Side-chain replacements in a nanobody designed against a glutaredoxin domain-containing protein

The target was a bacterial glutaredoxin domain-containing protein: MAGDKPIVYTLPDCPTCLKLKLAWRRRGQPFEERMVSQRQDWLNEALALADTVPIIVWPDGRVEVGFEGEEG

The starting nanobody (VHH), numbered sequentially along its chain, was: QVQLQESGGGLVQAGGSLRLSCAVSGSISSIIRVDWYRQAPGKQRELVASLNKVGVTRYADSVKGRFTITRDNAKNTVYLQMNSLKPEDTAVYYCHASLSLYSRGSGDDDYWGQGTQVTVSS

The two are predicted to dock like this:
Amino acid sequence: MAGDKPIVYTLPDCPTCLKLKLAWRRRGQPFEERMVSQRQDWLNEALALADTVPIIVWPDGRVEVGFEGEEG
Amino acid sequence: QVQLQESGGGLVQAGGSLRLSCAVSGSISSIIRVDWYRQAPGKQRELVASLNKVGVTRYADSVKGRFTITRDNAKNTVYLQMNSLKPEDTAVYYCHASLSLYSRGSGDDDYWGQGTQVTVSS
């Protein structure tokens, strides 16, 4: 079911994931974080999309990997 | 701990085929992706093929349509089927396993095999 905010797959030891969260919180961009270390189903969802984090899934279905040219 | 042992390399004529095997042992359930890399003399090690635990594969453009990565879970073995081999495929081929999404072939969550030589003659 498409929501009205992006989903972001992350890991706790991912500097690029932290940069994304800080930037988006500062500008007021809503998102749902799915930290893949917390749930196996979130890990499996992320693995179907990419082999690194962060992964952004927009409400329209677009998938972006990384943030500002960085990953992990 | 993960151990990887490659086999199946050798000398083959151009146009021929070869199947590499990577026997995987140890903490197998922790592996999220298995890759094949290769390194030719004087060149950087390059990714050839990958297979993650949910079945997604990736291939270098230079091998698409010719190489296929597969897994036999009963044997804990990952294969690289190499068809239509060319002299430029000559390299040492390495099996690599990653236990983390952000691993890039280096770091604490990466394991490497010893490598197996593939030589393609004209």
């Amino acid at each position: 079911m498409a929501g009205d905010k992006p989903i972001v797959y992350t890991l706790p030891d991912c500097p690029t994931c932290l940069k994304l969260k800080l930037a988006w919180r500062r500008r007021g961009q809503p998102f749902e974080e799915r930290m893949v270390s917390q749930r196996q189903d979130w890990l499996n969802e992320a693995l179907a999309l990419a082999d690194t984090v962060p992964i952004i899934v927009w409400p329209d279905g677009r998938v972006e990997v990384g943030f500002e040219g960085e990953e992990g | 701990q993960v151990q990887l042992q490659e086999s199946g390399g050798g000398l083959v004529q151009a146009g021929g085929s070869l199947r590499l095997s990577c026997a995987v042992s140890g903490s197998i359930s922790s592996i999220i992706r298995v890759d094949w890399y290769r390194q030719a003399p004087g060149k950087q090690r390059e990714l050839v093929a990958s297979l993650n635990k949910v079945g997604v594969t990736r291939y270098a453009d230079s091998v698409k349509g010719r190489f296929t990565i597969t897994r036999d879970n009963a044997k804990n073995t990952v294969y690289l089927q190499m068809n239509s081999l060319k002299p430029e495929d000559t390299a040492v081929y390495y099996c690599h396993a990653s236990l983390s999404l952000y691993s890039r072939g280096s770091g604490d969550d990466d394991y490497w095999g010893q490598g197996t030589q593939v030589t393609v003659s004209s």

All structures and binding effects were evaluated in silico, and none was measured.

In step 1, R58M and L101I made predicted binding much weaker. The binder's Arg58, in CDR2, had formed a salt bridge with target Asp51, while Leu101, in CDR3, had packed against target Leu43, Leu47, Asp51 and Thr52. The variant could not be placed reliably. Methionine cannot form that salt bridge, and isoleucine branches closer to the backbone than leucine, so either replacement may have contributed. The starting sequence remained the working design.

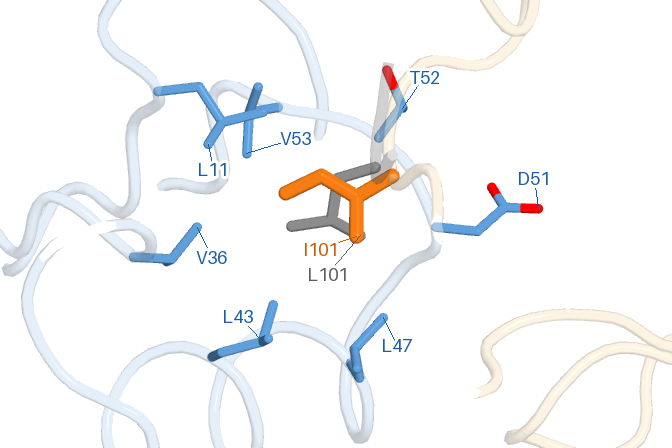
L101I near target Leu43, Leu47, Asp51 and Thr52, with the old side chain gray, the new one orange and target residues blue. Here and below, any dashes link polar atoms that lie close in one sampled model; the discussion ignores those that don't recur across predictions.

As a result of N52L and R104Y in step 2, much of the predicted affinity was lost, and neither was kept. Asn52 in CDR2 had hydrogen-bonded to the backbone of target Leu47, whereas Arg104 in CDR3 had only grazed target Glu71. No dependable pose emerged. Leucine's side chain cannot hydrogen-bond, which offered a plausible but untested explanation.

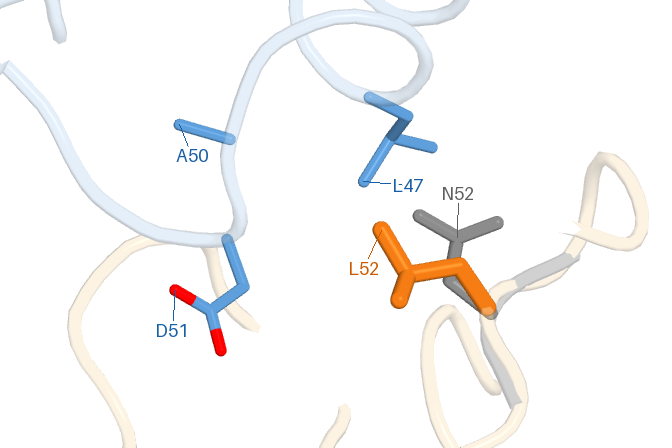
N52L laid onto the earlier design's pose, with target Leu47, Ala50 and Asp51.

With R33K and L101P applied in step 3, binding was presumably maintained. Arg33 in CDR1 had lightly touched target Asp51, and lysine made no lasting contact. Pro101 kept target Leu43 and reached Leu11, but gave up Leu47, Asp51 and Thr52. The contacts did not explain why this smaller footprint cost so little. The working design was unchanged.

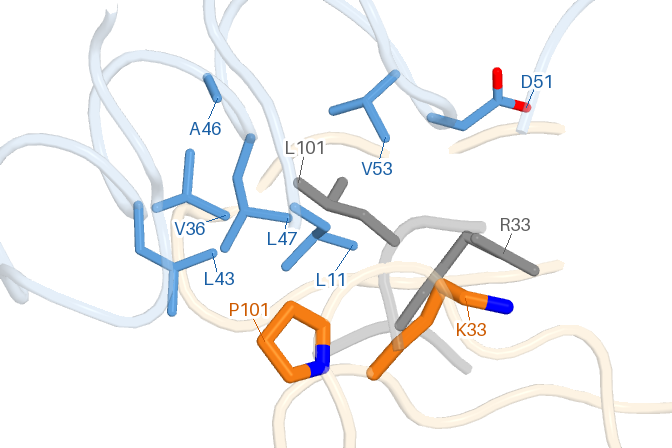
L101P and R33K, with target Leu11, Leu43, Leu47 and Asp51.

Due to Y102R in step 4, the modelled interaction was reinforced. Tyr102 in CDR3 had rested against target Leu11. Arginine instead packed against target Asp13 and Cys14 and hydrogen-bonded to the Asp13 backbone, while the neighboring Leu101 gained a backbone-to-backbone hydrogen bond with target Val53. A flexible hydrogen-bond donor apparently suited this acidic loop better than an aromatic ring did. The variant became the working design.

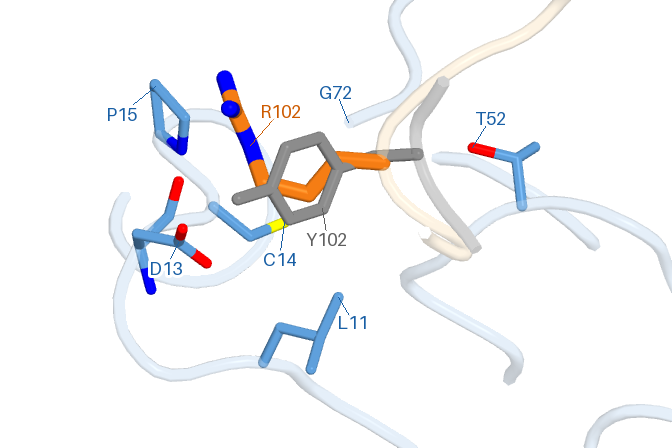
Y102R, with target Leu11, Asp13 and Cys14.

For V54I and L101M in step 5, the model expected binding to rise. In CDR2, Ile54 retained valine's contacts with target Asn44 and Leu47 and added Ala48. Met101 preserved all of leucine's contacts, including the backbone bond to target Val53, and added Ala46. Both side chains probably covered the largely nonpolar face of the target helix more fully, although their shares could not be separated. Both were carried forward.

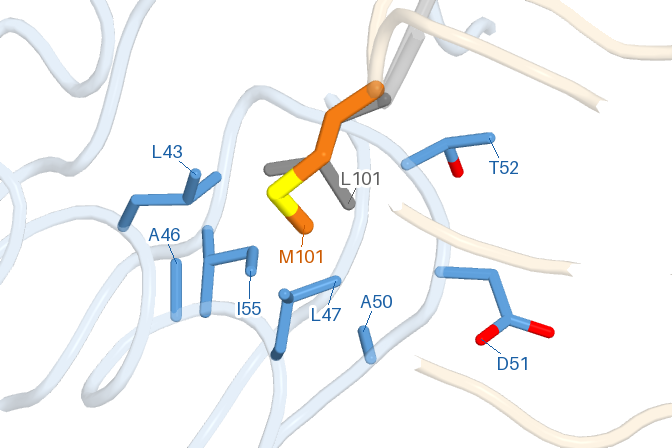
L101M, with target Leu43, Ala46, Leu47, Asp51 and Thr52.

Once R102S and R104K were made in step 6, the predicted interaction was strengthened. In the working design, Arg102 had packed against target Asp13, Cys14 and Gly72 and formed a salt bridge with Asp13. Serine hydrogen-bonded to Asp13 and lay against Leu11 and Cys14. Lys104 packed against target Gly72, where arginine had only brushed Glu71, and the binder's Asn52 gained a hydrogen bond to target Asp51. A positive charge at 102 thus appeared dispensable. The pair joined the working design.

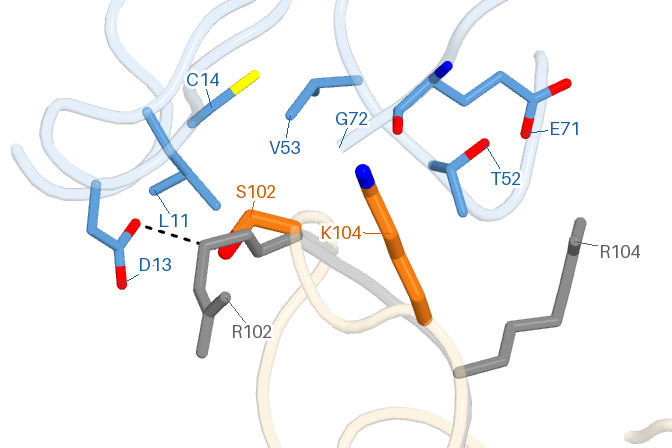
R102S and R104K, with target Leu11, Asp13, Cys14, Glu71 and Gly72.

In step 7, S102Y and G105S made predicted binding weaker, and both were discarded. Tyr102 spread over target Asp13, Cys14, Pro15 and Gly72 but lacked serine's hydrogen bond, and Lys104 lost its contact with Gly72. The binder's Ile32 gained packing on target Leu47, and its Asp109 no longer lay near the like-charged target Asp13, but these changes did not compensate. CDR3 position 105 made no steady contact in either form, although replacing glycine could have constrained the loop.

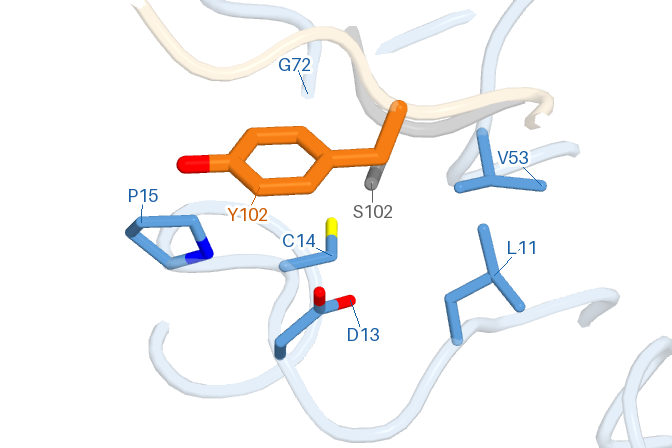
S102Y, with target Asp13, Cys14, Pro15 and Gly72.

As a result of R58D and S100N in step 8, predicted affinity dropped sharply, and the working design was retained. Arg58 had both paired with target Asp51 and hydrogen-bonded to the backbone of target Leu49, whereas Ser100 in CDR3 had scarcely reached target Leu11. The variant's position on the target was uncertain. Aspartate at 58 would put a negative charge near Asp51, making repulsion a likely contributor.

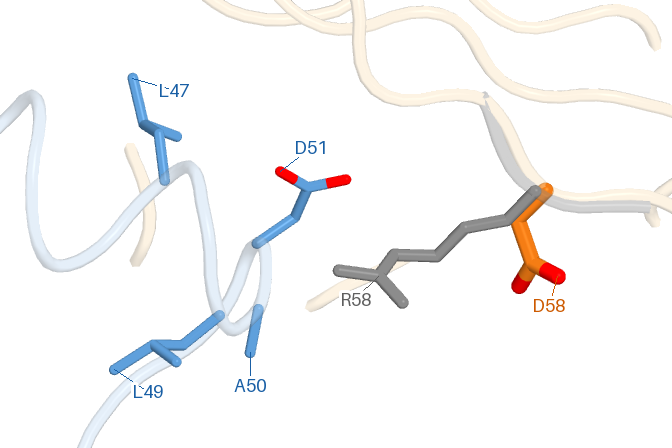
R58D, with target Leu49, Ala50 and Asp51.

With S100V and S102H applied in step 9, binding was predicted to be greatly reduced. Val100, like serine, only grazed target Leu11. His102 made glancing contact with target Leu11 and Thr52, giving up the Cys14 packing and the Asp13 hydrogen bond. Met101 lost its backbone bond to target Val53, and Lys104 left target Gly72, suggesting that the bulkier pair unseated CDR3. Neither replacement was adopted.

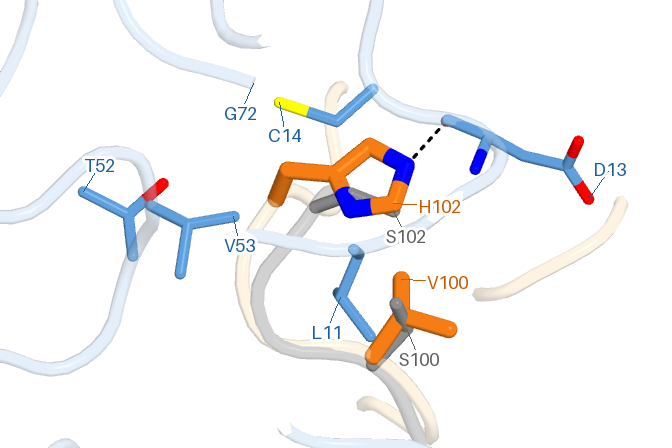
S102H and S100V, with target Leu11, Asp13, Cys14 and Thr52.

Due to K53I in step 10, the modelled interaction was undermined, so lysine was kept. Both side chains at this CDR2 position packed against target Leu47, but with isoleucine the adjacent Asn52 lost its hydrogen bond to target Asp51. The branched side chain may have shifted the loop slightly. Greater hydrophobicity was therefore no advantage here, even against a leucine.

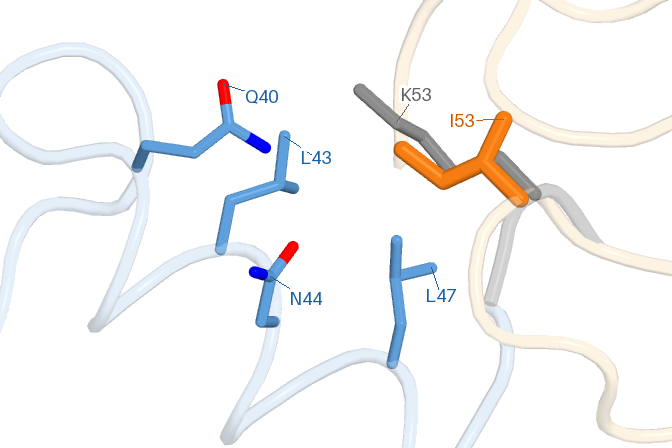
K53I, with target Leu43, Asn44 and Leu47.

For R33N and K53L in step 11, the model expected binding to fall steeply. Arg33 had by then been packing against target Asp51, and Lys53 against target Leu47. No reliable complex was obtained. Asparagine removed reach and positive charge near the aspartate, while leucine, like isoleucine before it, made position 53 branched and neutral. Either could have mattered, and both were dropped.

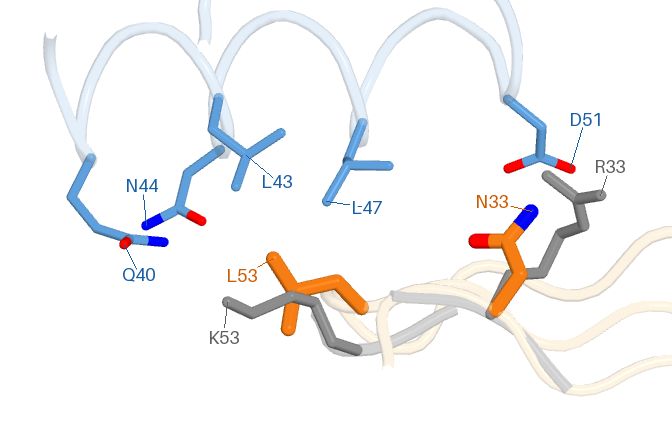
K53L and R33N laid onto the earlier design's pose, with target Leu47 and Asp51.

Once R58L and K104H were made in step 12, the predicted interaction was severely undermined. The variant had no well-defined pose and was set aside. Leucine could supply neither of Arg58's polar links, to target Asp51 and the Leu49 backbone, and histidine replaced the lysine that had lain against target Gly72. Methionine, aspartate and leucine at 58 had each accompanied a large loss, which pointed to the arginine's importance, although none was tested alone.

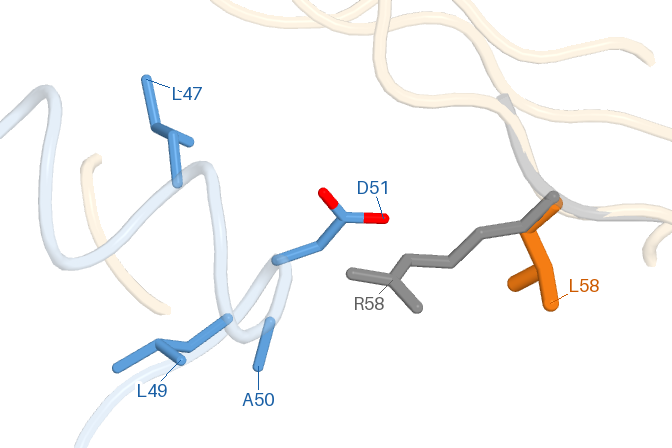
R58L laid onto the earlier design's pose, with target Leu49, Ala50 and Asp51.

In step 13, M101L and S102Y made predicted binding far weaker, and neither was kept. Leu101 retained the backbone bond to target Val53 and added a backbone hydrogen bond to Thr52, but did not reach Ala46. Tyr102 touched target Leu11, Asp13, Cys14 and Gly72 without serine's hydrogen bond. The binder's Asn52 lost its bond to target Asp51, and Lys104 lost Gly72. The loss exceeded that in step 7, consistent with methionine being preferable at 101.

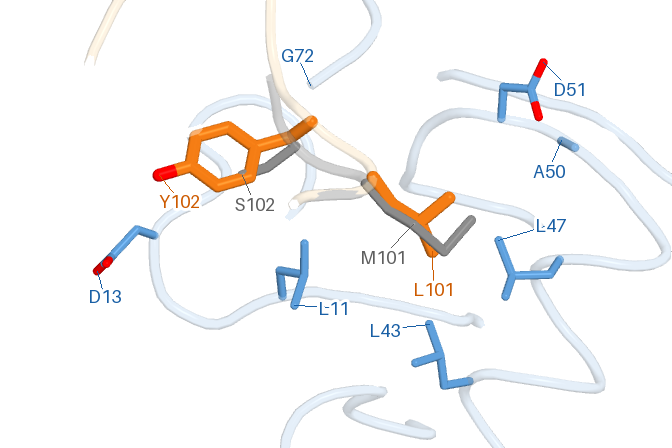
M101L and S102Y, with target Leu11, Asp13, Leu47, Asp51 and Gly72.

As a result of S103T and K104Y in step 14, predicted affinity was lost, and the working design stood. In CDR3, Ser103 had brushed target Thr52, whereas threonine made no steady contact. Tyr104 packed against target Pro15 instead of Gly72, and the unchanged Ser102 lost its hydrogen bond to target Asp13. The new ring contact seemed a poor exchange for these interactions.

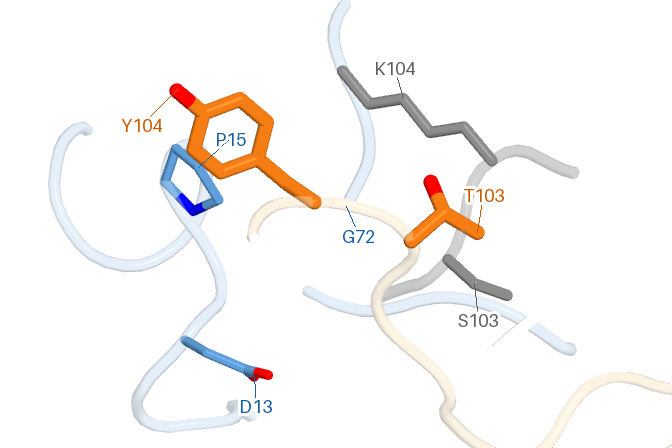
K104Y and S103T, with the old binder laid onto the new pose, near target Asp13, Pro15 and Gly72.

With S102Y and K104S applied in step 15, binding was presumably reduced, and the pair was rejected. Tyr102 again covered target Asp13, Cys14, Pro15 and Gly72 without hydrogen-bonding to Asp13, while Ser104 made no lasting contact. The ring's packing on Gly72 apparently could not make up for what serine and lysine had provided.

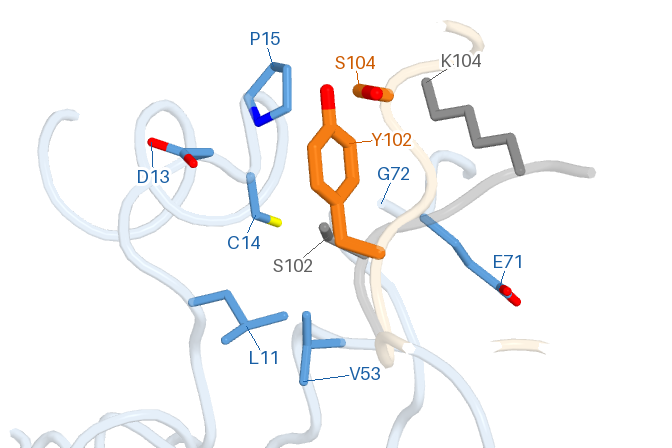
S102Y and K104S, with target Asp13, Cys14, Pro15 and Gly72.

Due to I54H and K104T in step 16, the modelled interaction was heavily undermined. Ile54 had packed against target Asn44, Leu47 and Ala48, and Lys104 against target Gly72. The variant could not be positioned with confidence. A polar imidazole may have fitted the helix face poorly, and threonine lacked lysine's length and charge. Neither was carried forward.

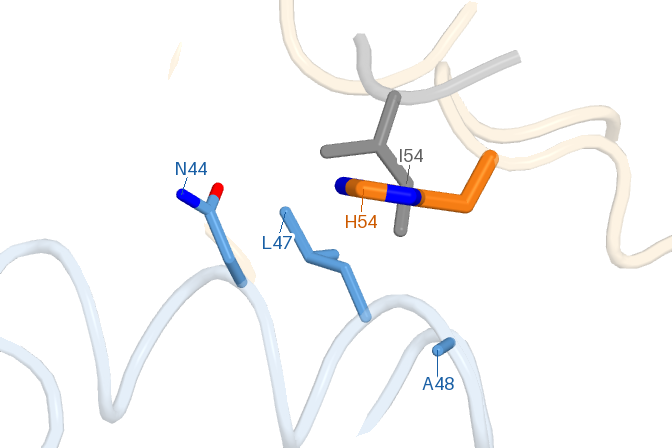
I54H, with target Asn44, Leu47 and Ala48.

For K104S in step 17, the model expected binding to fall, so lysine was retained. Serine lost the packing against target Gly72 and found no other partner. Made alone, this replacement showed that Lys104 contributed, probably through its reach and perhaps its charge near the acidic end of the target chain. It also meant that the loss in step 15 could not be assigned to tyrosine alone.

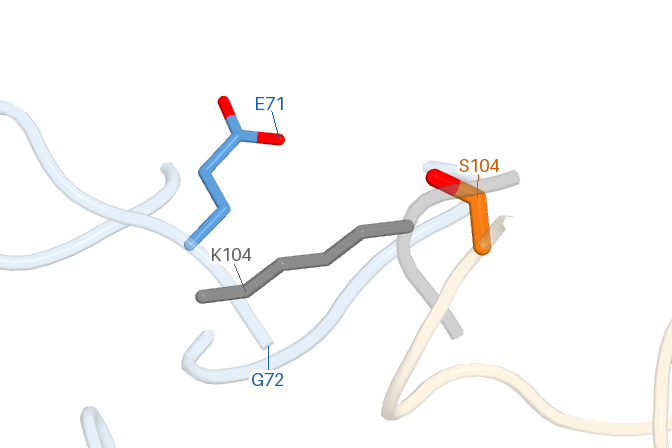
K104S, with target Glu71 and Gly72.

The best design was that of step 6, which differed from the start by V54I, L101M, Y102S and R104K. It had a confidently modelled interface and was predicted to bind far better than the starting nanobody.

Its sequence was: QVQLQESGGGLVQAGGSLRLSCAVSGSISSIIRVDWYRQAPGKQRELVASLNKIGVTRYADSVKGRFTITRDNAKNTVYLQMNSLKPEDTAVYYCHASLSMSSKGSGDDDYWGQGTQVTVSS

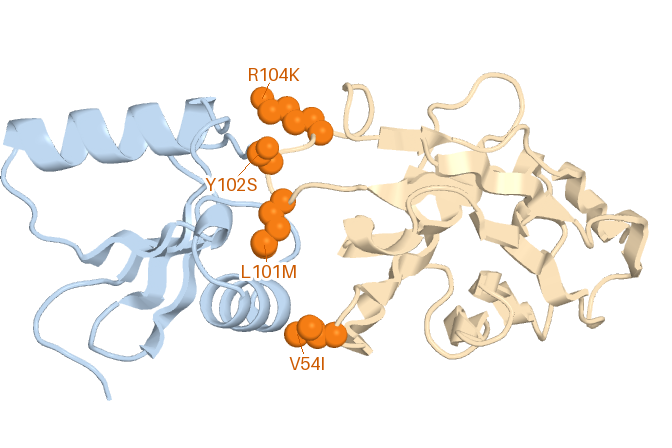
The final complex, with the target pale blue, the binder pale orange and the side chains that differ from the start as orange spheres.

Overall, the predictions favored nonpolar packing on the target helix around Leu47, flanked by polar contacts to its aspartates. On the binder, this meant an aliphatic residue such as isoleucine at 54, and a long, flexible methionine at 101 with its backbone bonded to target Val53. Target Asp51 was best served by binder Arg58 and Asn52, which also bonded to the target backbone, with Arg33 alongside. Lysine was preferred at 53, a small hydrogen-bonding serine at 102 facing target Asp13, and lysine at 104 reaching target Gly72. Binder Asp109 remained near target Asp13, a possible repulsion that no replacement tested directly.

The predictions disfavored neutral or acidic residues at 58, leucine at 52, branched hydrophobic residues at 53, histidine at 54, aromatic rings at 102, and short or aromatic residues at 104. Most of these preferences were inferred from paired replacements, and only those for arginine over tyrosine at 102, lysine over isoleucine at 53 and lysine over serine at 104 rested on single ones.